Nanobody substitutions against an Empedobacter RelE/ParE family toxin

The target was a RelE/ParE family toxin from an Empedobacter type II toxin-antitoxin system, possibly one domain of the protein.

Target sequence: MRLEFLPKLPQDIEQAISYYSNFSTSAAKSYLTELTKVLEALEINPFYQVKYRNLRAKPFKSFPYLVLFETNEEEKTVFIYAVFNTHRNPTKYPK

Starting nanobody: QVQLVESGGGLVQAGGSLRLSCAASGITFSDYTIGWYRQAPGKERELVAGIIIRFALAYYADSVKGRFTISRDNAKNTVYLQMNSLKPEDTAVYYCAADDLYDPDSEYWGQGTQVTVSS

The predicted pose of the binder on its target:
Amino acid sequence: MRLEFLPKLPQDIEQAISYYSNFSTSAAKSYLTELTKVLEALEINPFYQVKYRNLRAKPFKSFPYLVLFETNEEEKTVFIYAVFNTHRNPTKYPK
Amino acid sequence: QVQLVESGGGLVQAGGSLRLSCAASGITFSDYTIGWYRQAPGKERELVAGIIIRFALAYYADSVKGRFTISRDNAKNTVYLQMNSLKPEDTAVYYCAADDLYDPDSEYWGQGTQVTVSS
Repeated sequence: MRLEFLPKLPQDIEQAISYYSNFSTSAAKSYLTELTKVLEALEINPFYQVKYRNLRAKPFKSFPYLVLFETNEEEKTVFIYAVFNTHRNPTKYPK
Repeated sequence: QVQLVESGGGLVQAGGSLRLSCAASGITFSDYTIGWYRQAPGKERELVAGIIIRFALAYYADSVKGRFTISRDNAKNTVYLQMNSLKPEDTAVYYCAADDLYDPDSEYWGQGTQVTVSS
């Protein structure tokens, strides 16, 4: 399936990169590696359990983040909405 | 052998534009994140912009957001940085770097290209 990135997603990535780069470039690289692996998995099989209305989530393995997305089977498209830190403001997720 | 070759630097007046290129060879392009970093004299190297090549997914430092655009051309294994509305504080040596997303010890740097913005 094809991925489409909603405008919030680049902003969320920028925030995470800024945060991890303050510790090391290695930490920022590891974050990007795991984000890429999650996105690749969603291209192959995005049919994870619906969490709220039409929203699905896939957590990272090594970072406290998850990707929020929605599937459109007619368009064969996955809409990637956001990547959230699961340890910050858990009551705001999902909206 | 992996090589990253930067080009497109130079001297430009404030408010002007430049386009940097980073041509990559010896890599499977889609397996990488490629980023632009800059270093001004007496300062630490900082991220300017990056792109996850496989998804064309770009991210920017706050200081360049809205002025700079990163893009890729898969056919040429090349990443571009379009720099608009340049300011004297953008003066630095600009480096491209490639990070293999599937090999955490793999990191490659170009030799850098000078960008000088006159007031």

The site spanned helical stretches and the strand residues Leu3 and Phe5. It combined hydrophobic surface (including Ile13, Leu32 and Leu39) with the charges of Glu14, Lys29, Glu40 and Glu43. The nanobody's CDR2 initially covered much of the hydrophobic surface, while CDR3 lay along the helix from Lys29 to Glu40. Numbering is sequential along each chain and follows no antibody scheme. All structures and outcomes here were predicted rather than measured. Each variant was compared with the parent, the best design at that point.

1. Binder Phe55 to Asn, Asp100 to Ser and Leu101 to Met had a strongly negative predicted effect. Phe55, in CDR2, had rested against target Leu3, Phe5, Thr36, Leu39, Glu40 and Glu43. The variant could not be placed reliably. Losing that broad aromatic contact was a plausible cause, though the two CDR3 substitutions may have contributed.

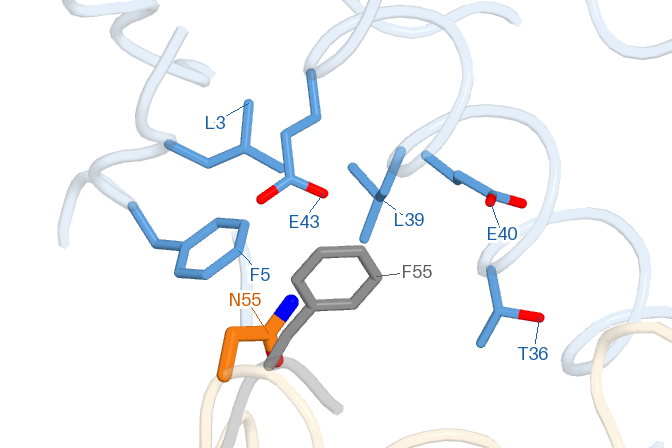
Binder Phe55 to Asn near target Leu3, Phe5 and Leu39, with the old side chain gray, the new one orange and target residues blue. Dashes in these pictures mark polar contacts in a single prediction; the text follows the consensus of the predictions, so the two can differ.

2. For binder Phe55 to Thr and Tyr102 to Gly, the predicted effect was strongly negative. No dependable binding arrangement emerged. Threonine was probably too small to replace the ring, and glycine lacked the side chain of Tyr102, which had hydrogen-bonded to target Glu40.

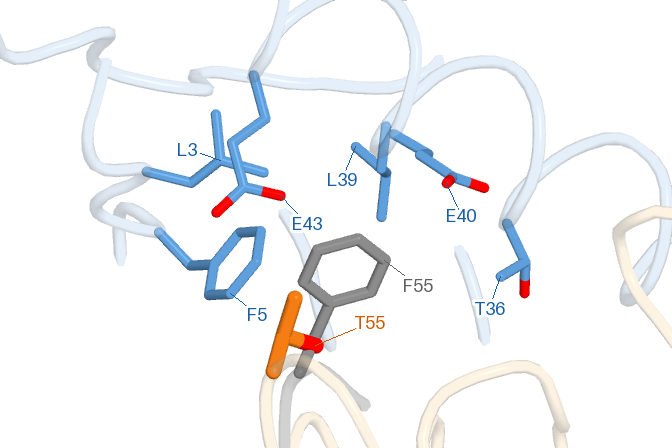
Binder Phe55 to Thr beside target Leu3, Phe5 and Leu39.

3. Binder Leu101 to Asn and Tyr102 to His, both in CDR3, gave a positive predicted effect and were carried forward. Asn101 kept contact with target Thr36 but lost Leu32 and a backbone hydrogen bond to Thr33. His102 preserved the hydrogen bond to Glu40 and added packing against Lys37. Smaller polar residues may have suited this polar stretch of helix, but their contributions were not separated.

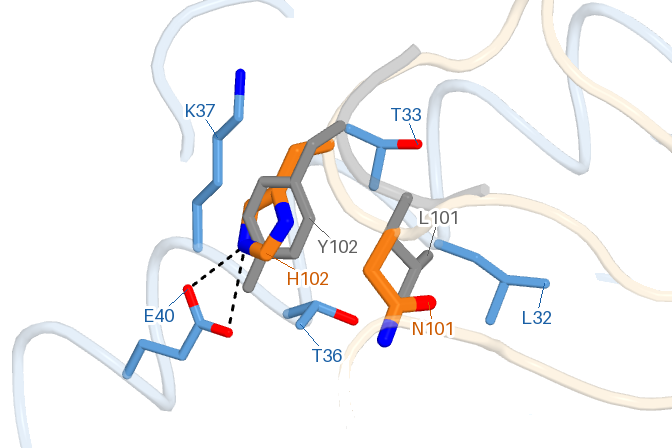
Binder Leu101 to Asn and Tyr102 to His with target Leu32, Thr36, Lys37 and Glu40.

4. Binder Phe55 to Trp, Asp99 to Leu and Asn101 to Leu left the prediction essentially unchanged, and the parent stayed. Trp55 added contact with target Thr36 and a hydrogen bond to Glu43, and Leu101 reached Leu32. Possibly offsetting this, position 99 lost its salt bridge to Lys29, while binder Arg54 and Leu57 lost packing against Glu40 and Ile13, respectively.

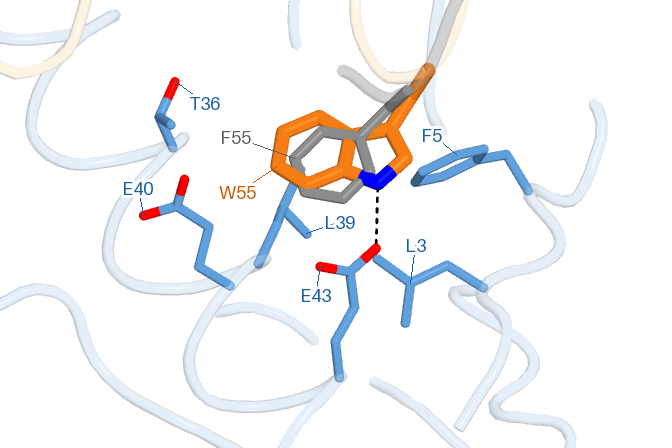
Binder Phe55 to Trp among target Phe5, Thr36, Leu39 and Glu43.

5. With binder Tyr59 to Pro and Glu107 to Lys, the predicted effect was negative. In CDR2, Pro59 still touched target Ile13, Glu14 and Ile17 but no longer reached Leu32. In CDR3, Lys107 replaced a salt bridge to target Lys29 with contact between like charges. Either change could have been costly.

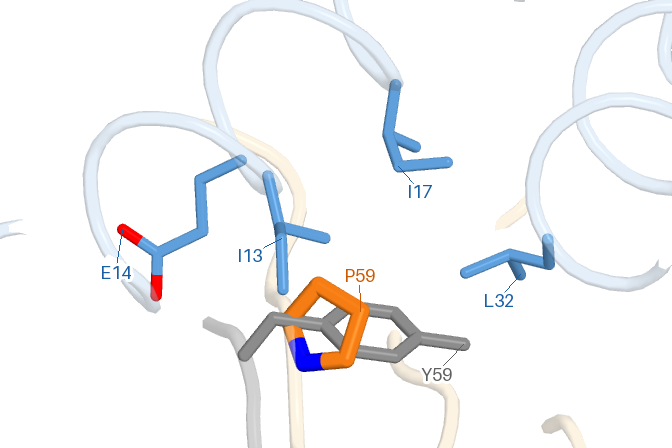
Binder Tyr59 to Pro with target Ile13, Glu14, Ile17 and Leu32.

6. Binder Ile52 to Thr and Tyr59 to Ala had a negative predicted effect. Position 52 in CDR2 only grazed the target with either residue. Ala59 retained just target Ile17, and binder Tyr60 lost its backbone hydrogen bond to Glu14. New contacts elsewhere apparently did not compensate for the thinner CDR2 coverage.

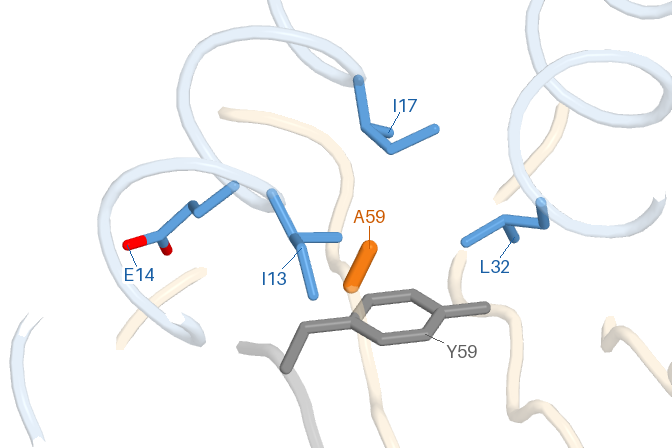
Binder Tyr59 to Ala facing target Ile13, Glu14, Ile17 and Leu32.

7. Binder Phe55 to Trp with Asn101 to Leu was predicted to be neutral and was not kept. Trp55 again gained target Thr36 and the Glu43 hydrogen bond while its neighbours lost packing. Leu101 recovered the backbone bond to target Thr33. The similar result in variant 4 suggested that Asp or Leu at 99 mattered little in this setting.

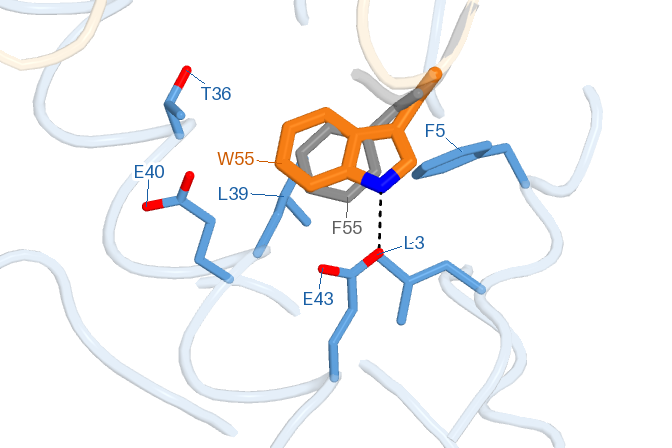
Binder Phe55 to Trp against target Leu3, Phe5, Thr36 and Glu43.

8. Binder Asp31 to Ser and Arg54 to Lys made no appreciable predicted difference, so the parent remained. Position 31 in CDR1 had no persistent target contact either way. Arg54 had packed against target Glu40 and paired with Glu43, whereas Lys54 formed salt bridges with both. Either positive residue seemed to suit this acidic patch.

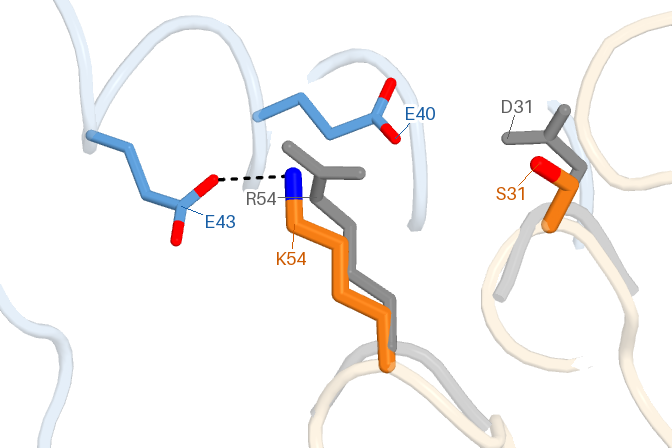
Binder Arg54 to Lys and Asp31 to Ser, with target Glu40 and Glu43.

9. For binder Arg54 to Gly, Tyr59 to Trp and Asn101 to Asp, the predicted effect was negative. Trp59 and Asp101 kept their predecessors' partners, but Gly54 lost target Glu40 and Glu43. The missing salt bridge was the most visible explanation, although it was not tested alone.

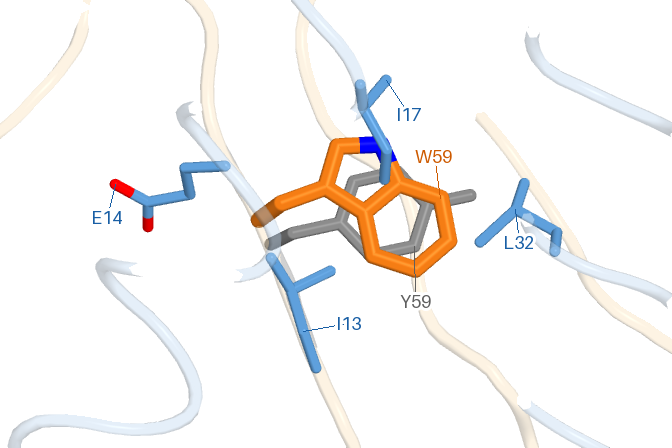
Binder Tyr59 to Trp beside target Ile13, Glu14, Ile17 and Leu32.

10. Binder Leu57 to Arg and Ala58 to Ile produced a large negative predicted effect. In CDR2, Leu57 had lain against target Phe5, Leu9 and Ile13, while Ala58 only skimmed Pro10 and Glu14. No reliable complex was obtained. A charge on that hydrophobic patch, or added bulk at 58, may have disrupted the fit.

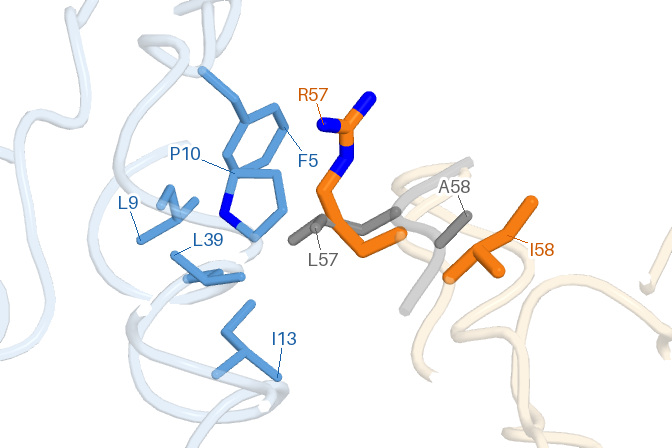
Binder Leu57 to Arg and Ala58 to Ile near target Phe5, Leu9, Pro10 and Ile13.

11. Binder Arg54 to Lys, Phe55 to Trp and Asp99 to Leu had a positive predicted effect, and all three entered the parent. Lys54 paired with target Glu40 and Glu43, Trp55 added Thr36 and a hydrogen bond to Glu43, and Leu99 touched Lys29 without a salt bridge. Binder Ile52, Lys65 and Pro104 gained packing, though contacts with target Ile13 were lost. Each substitution had appeared in a neutral variant, so the benefit seemed to depend on the combination, perhaps including the retained Asn101.

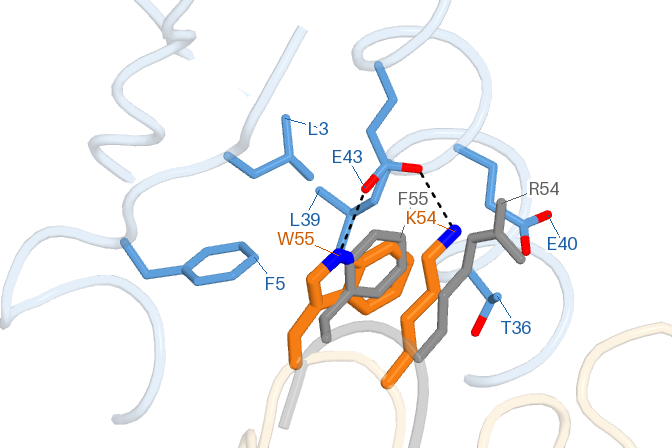
Binder Phe55 to Trp and Arg54 to Lys with target Phe5, Leu39, Glu40 and Glu43.

12. With binder Trp55 to Lys and Asn101 to Thr, the predicted effect was strongly negative. Lys55 formed a salt bridge to target Glu43, which binder Lys54 lost, and packed against Phe5 alone. Thr101 still touched Thr36. A complementary charge was apparently a poor replacement for the ring's broad surface.

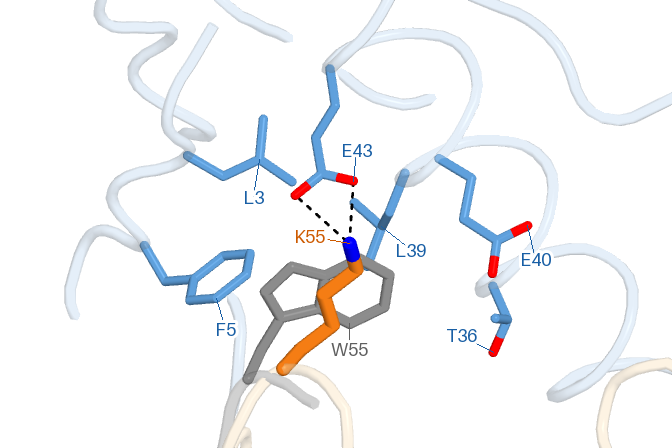
Binder Trp55 to Lys among target Leu3, Phe5, Leu39 and Glu43.

13. Binder Asp100 to Asn and Ser106 to Lys had a neutral predicted effect and were not retained. Before and after, position 100 only brushed target Thr33 and position 106 made no lasting contact, which probably explained their tolerance of charge changes.

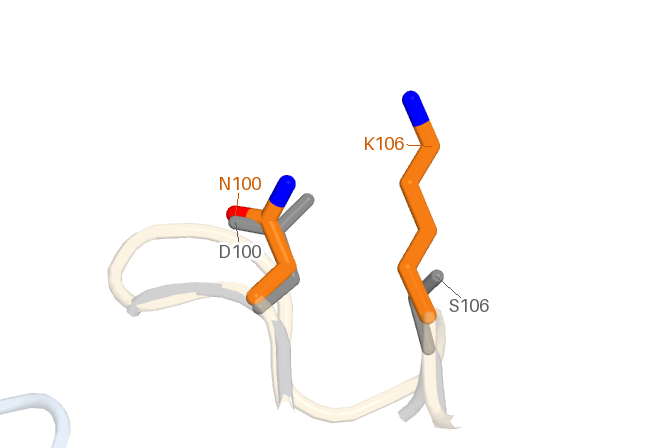
Binder Asp100 to Asn and Ser106 to Lys, with no target residue close enough to draw.

14. Binder Leu57 to Val with Tyr59 to Arg gave a strongly negative predicted effect. Val57 kept target Phe5 and exchanged Leu9 for Pro10. Arg59 lost Leu32 and touched Glu14 without forming a salt bridge. Binder Tyr60 lost its backbone bond to Glu14, and binder Asp62 came near that same acid, suggesting an unfavourable rearrangement.

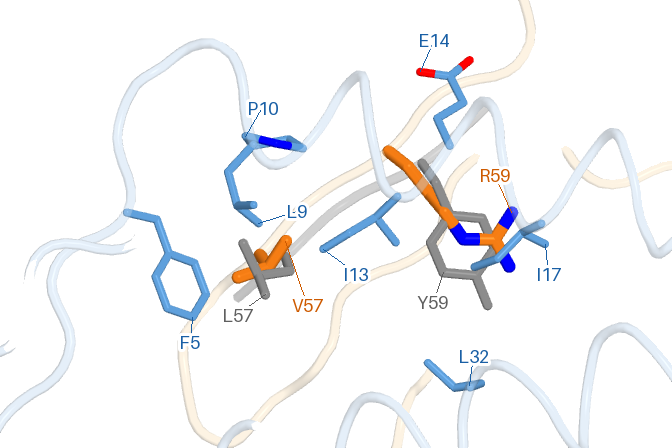
Binder Leu57 to Val and Tyr59 to Arg with target Phe5, Leu9, Pro10, Glu14 and Leu32.

15. For binder Lys54 to Arg and Tyr59 to Leu, the predicted effect was positive, and this variant became the parent. Arg54 kept only the salt bridge to target Glu43. Leu59 exchanged Ile17 and Leu32 for Pro10 and Ile13, retaining Glu14. Binder Leu57 also reached Pro10, while target Thr36 gained packing from Ile52 and a backbone hydrogen bond with Asn101. The compact hydrophobic leucine may have let the loops settle better, though its effect was not isolated.

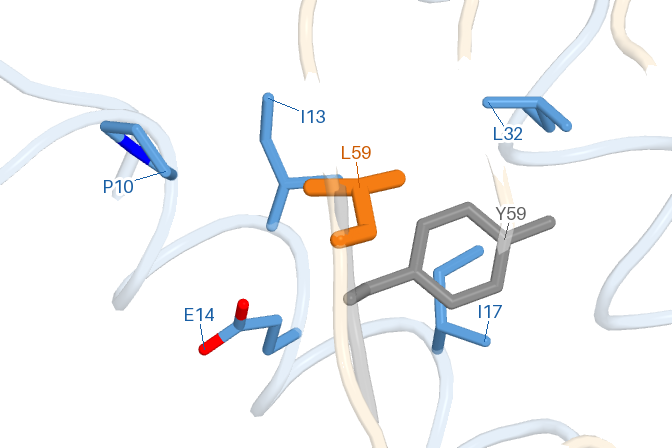
Binder Tyr59 to Leu beside target Pro10, Ile13, Glu14, Ile17 and Leu32.

16. Binder Ile52 to Arg, Asn101 to Gln and Asp103 to Asn had a large negative predicted effect. Ile52 had packed against target Leu32 and Thr36, whereas Arg52 merely grazed Thr36. Gln101 lost the backbone bond to Thr36, Asn103 lost a faint contact with Thr33, and binder His102 left Lys37. A long charged residue at 52 may have unsettled both loops.

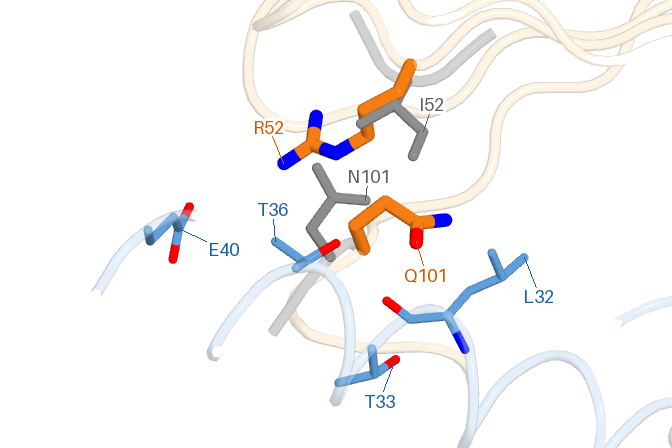
Binder Asn101 to Gln and Ile52 to Arg near target Leu32, Thr33, Thr36 and Glu40.

Variant 15 was the best overall, with a confidently modelled interface and a large predicted improvement over the start. It carried Phe55 to Trp, Tyr59 to Leu, Asp99 to Leu, Leu101 to Asn and Tyr102 to His.

Final nanobody: QVQLVESGGGLVQAGGSLRLSCAASGITFSDYTIGWYRQAPGKERELVAGIIIRWALALYADSVKGRFTISRDNAKNTVYLQMNSLKPEDTAVYYCAALDNHDPDSEYWGQGTQVTVSS

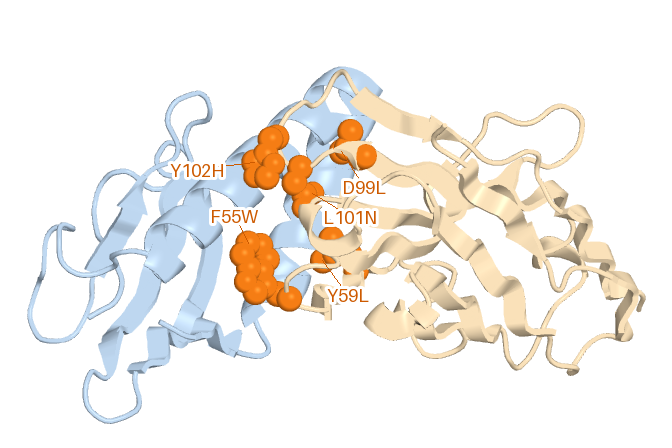
The final complex, with the target pale blue, the binder pale orange and side chains that differ from the start as orange spheres.

The predictions favoured a hydrophobic CDR2 built around an aromatic residue at binder position 55, covering target Leu3, Phe5 and Leu39, with Trp also bonding to Glu43. Around it they favoured Ile52 against Leu32 and Thr36, Leu57 against Phe5, and a substantial hydrophobic residue at 59, with Leu in the best combination. The favoured polar contacts were Arg or Lys at 54 beside target Glu43, the Tyr60 backbone bond to Glu14 and, in CDR3, Asn101 at Thr36, His102 at Lys37 and Glu40, and Glu107 at Lys29. Binder positions 31, 100 and 106 tolerated the changes in otherwise neutral variants.

The predictions disfavoured variants with small polar residues or Lys at 55, Arg at 52, 57 or 59, Ala or Pro at 59, Gly at 54, or Lys at 107. Every variant combined substitutions, so these preferences for individual positions remained inferences.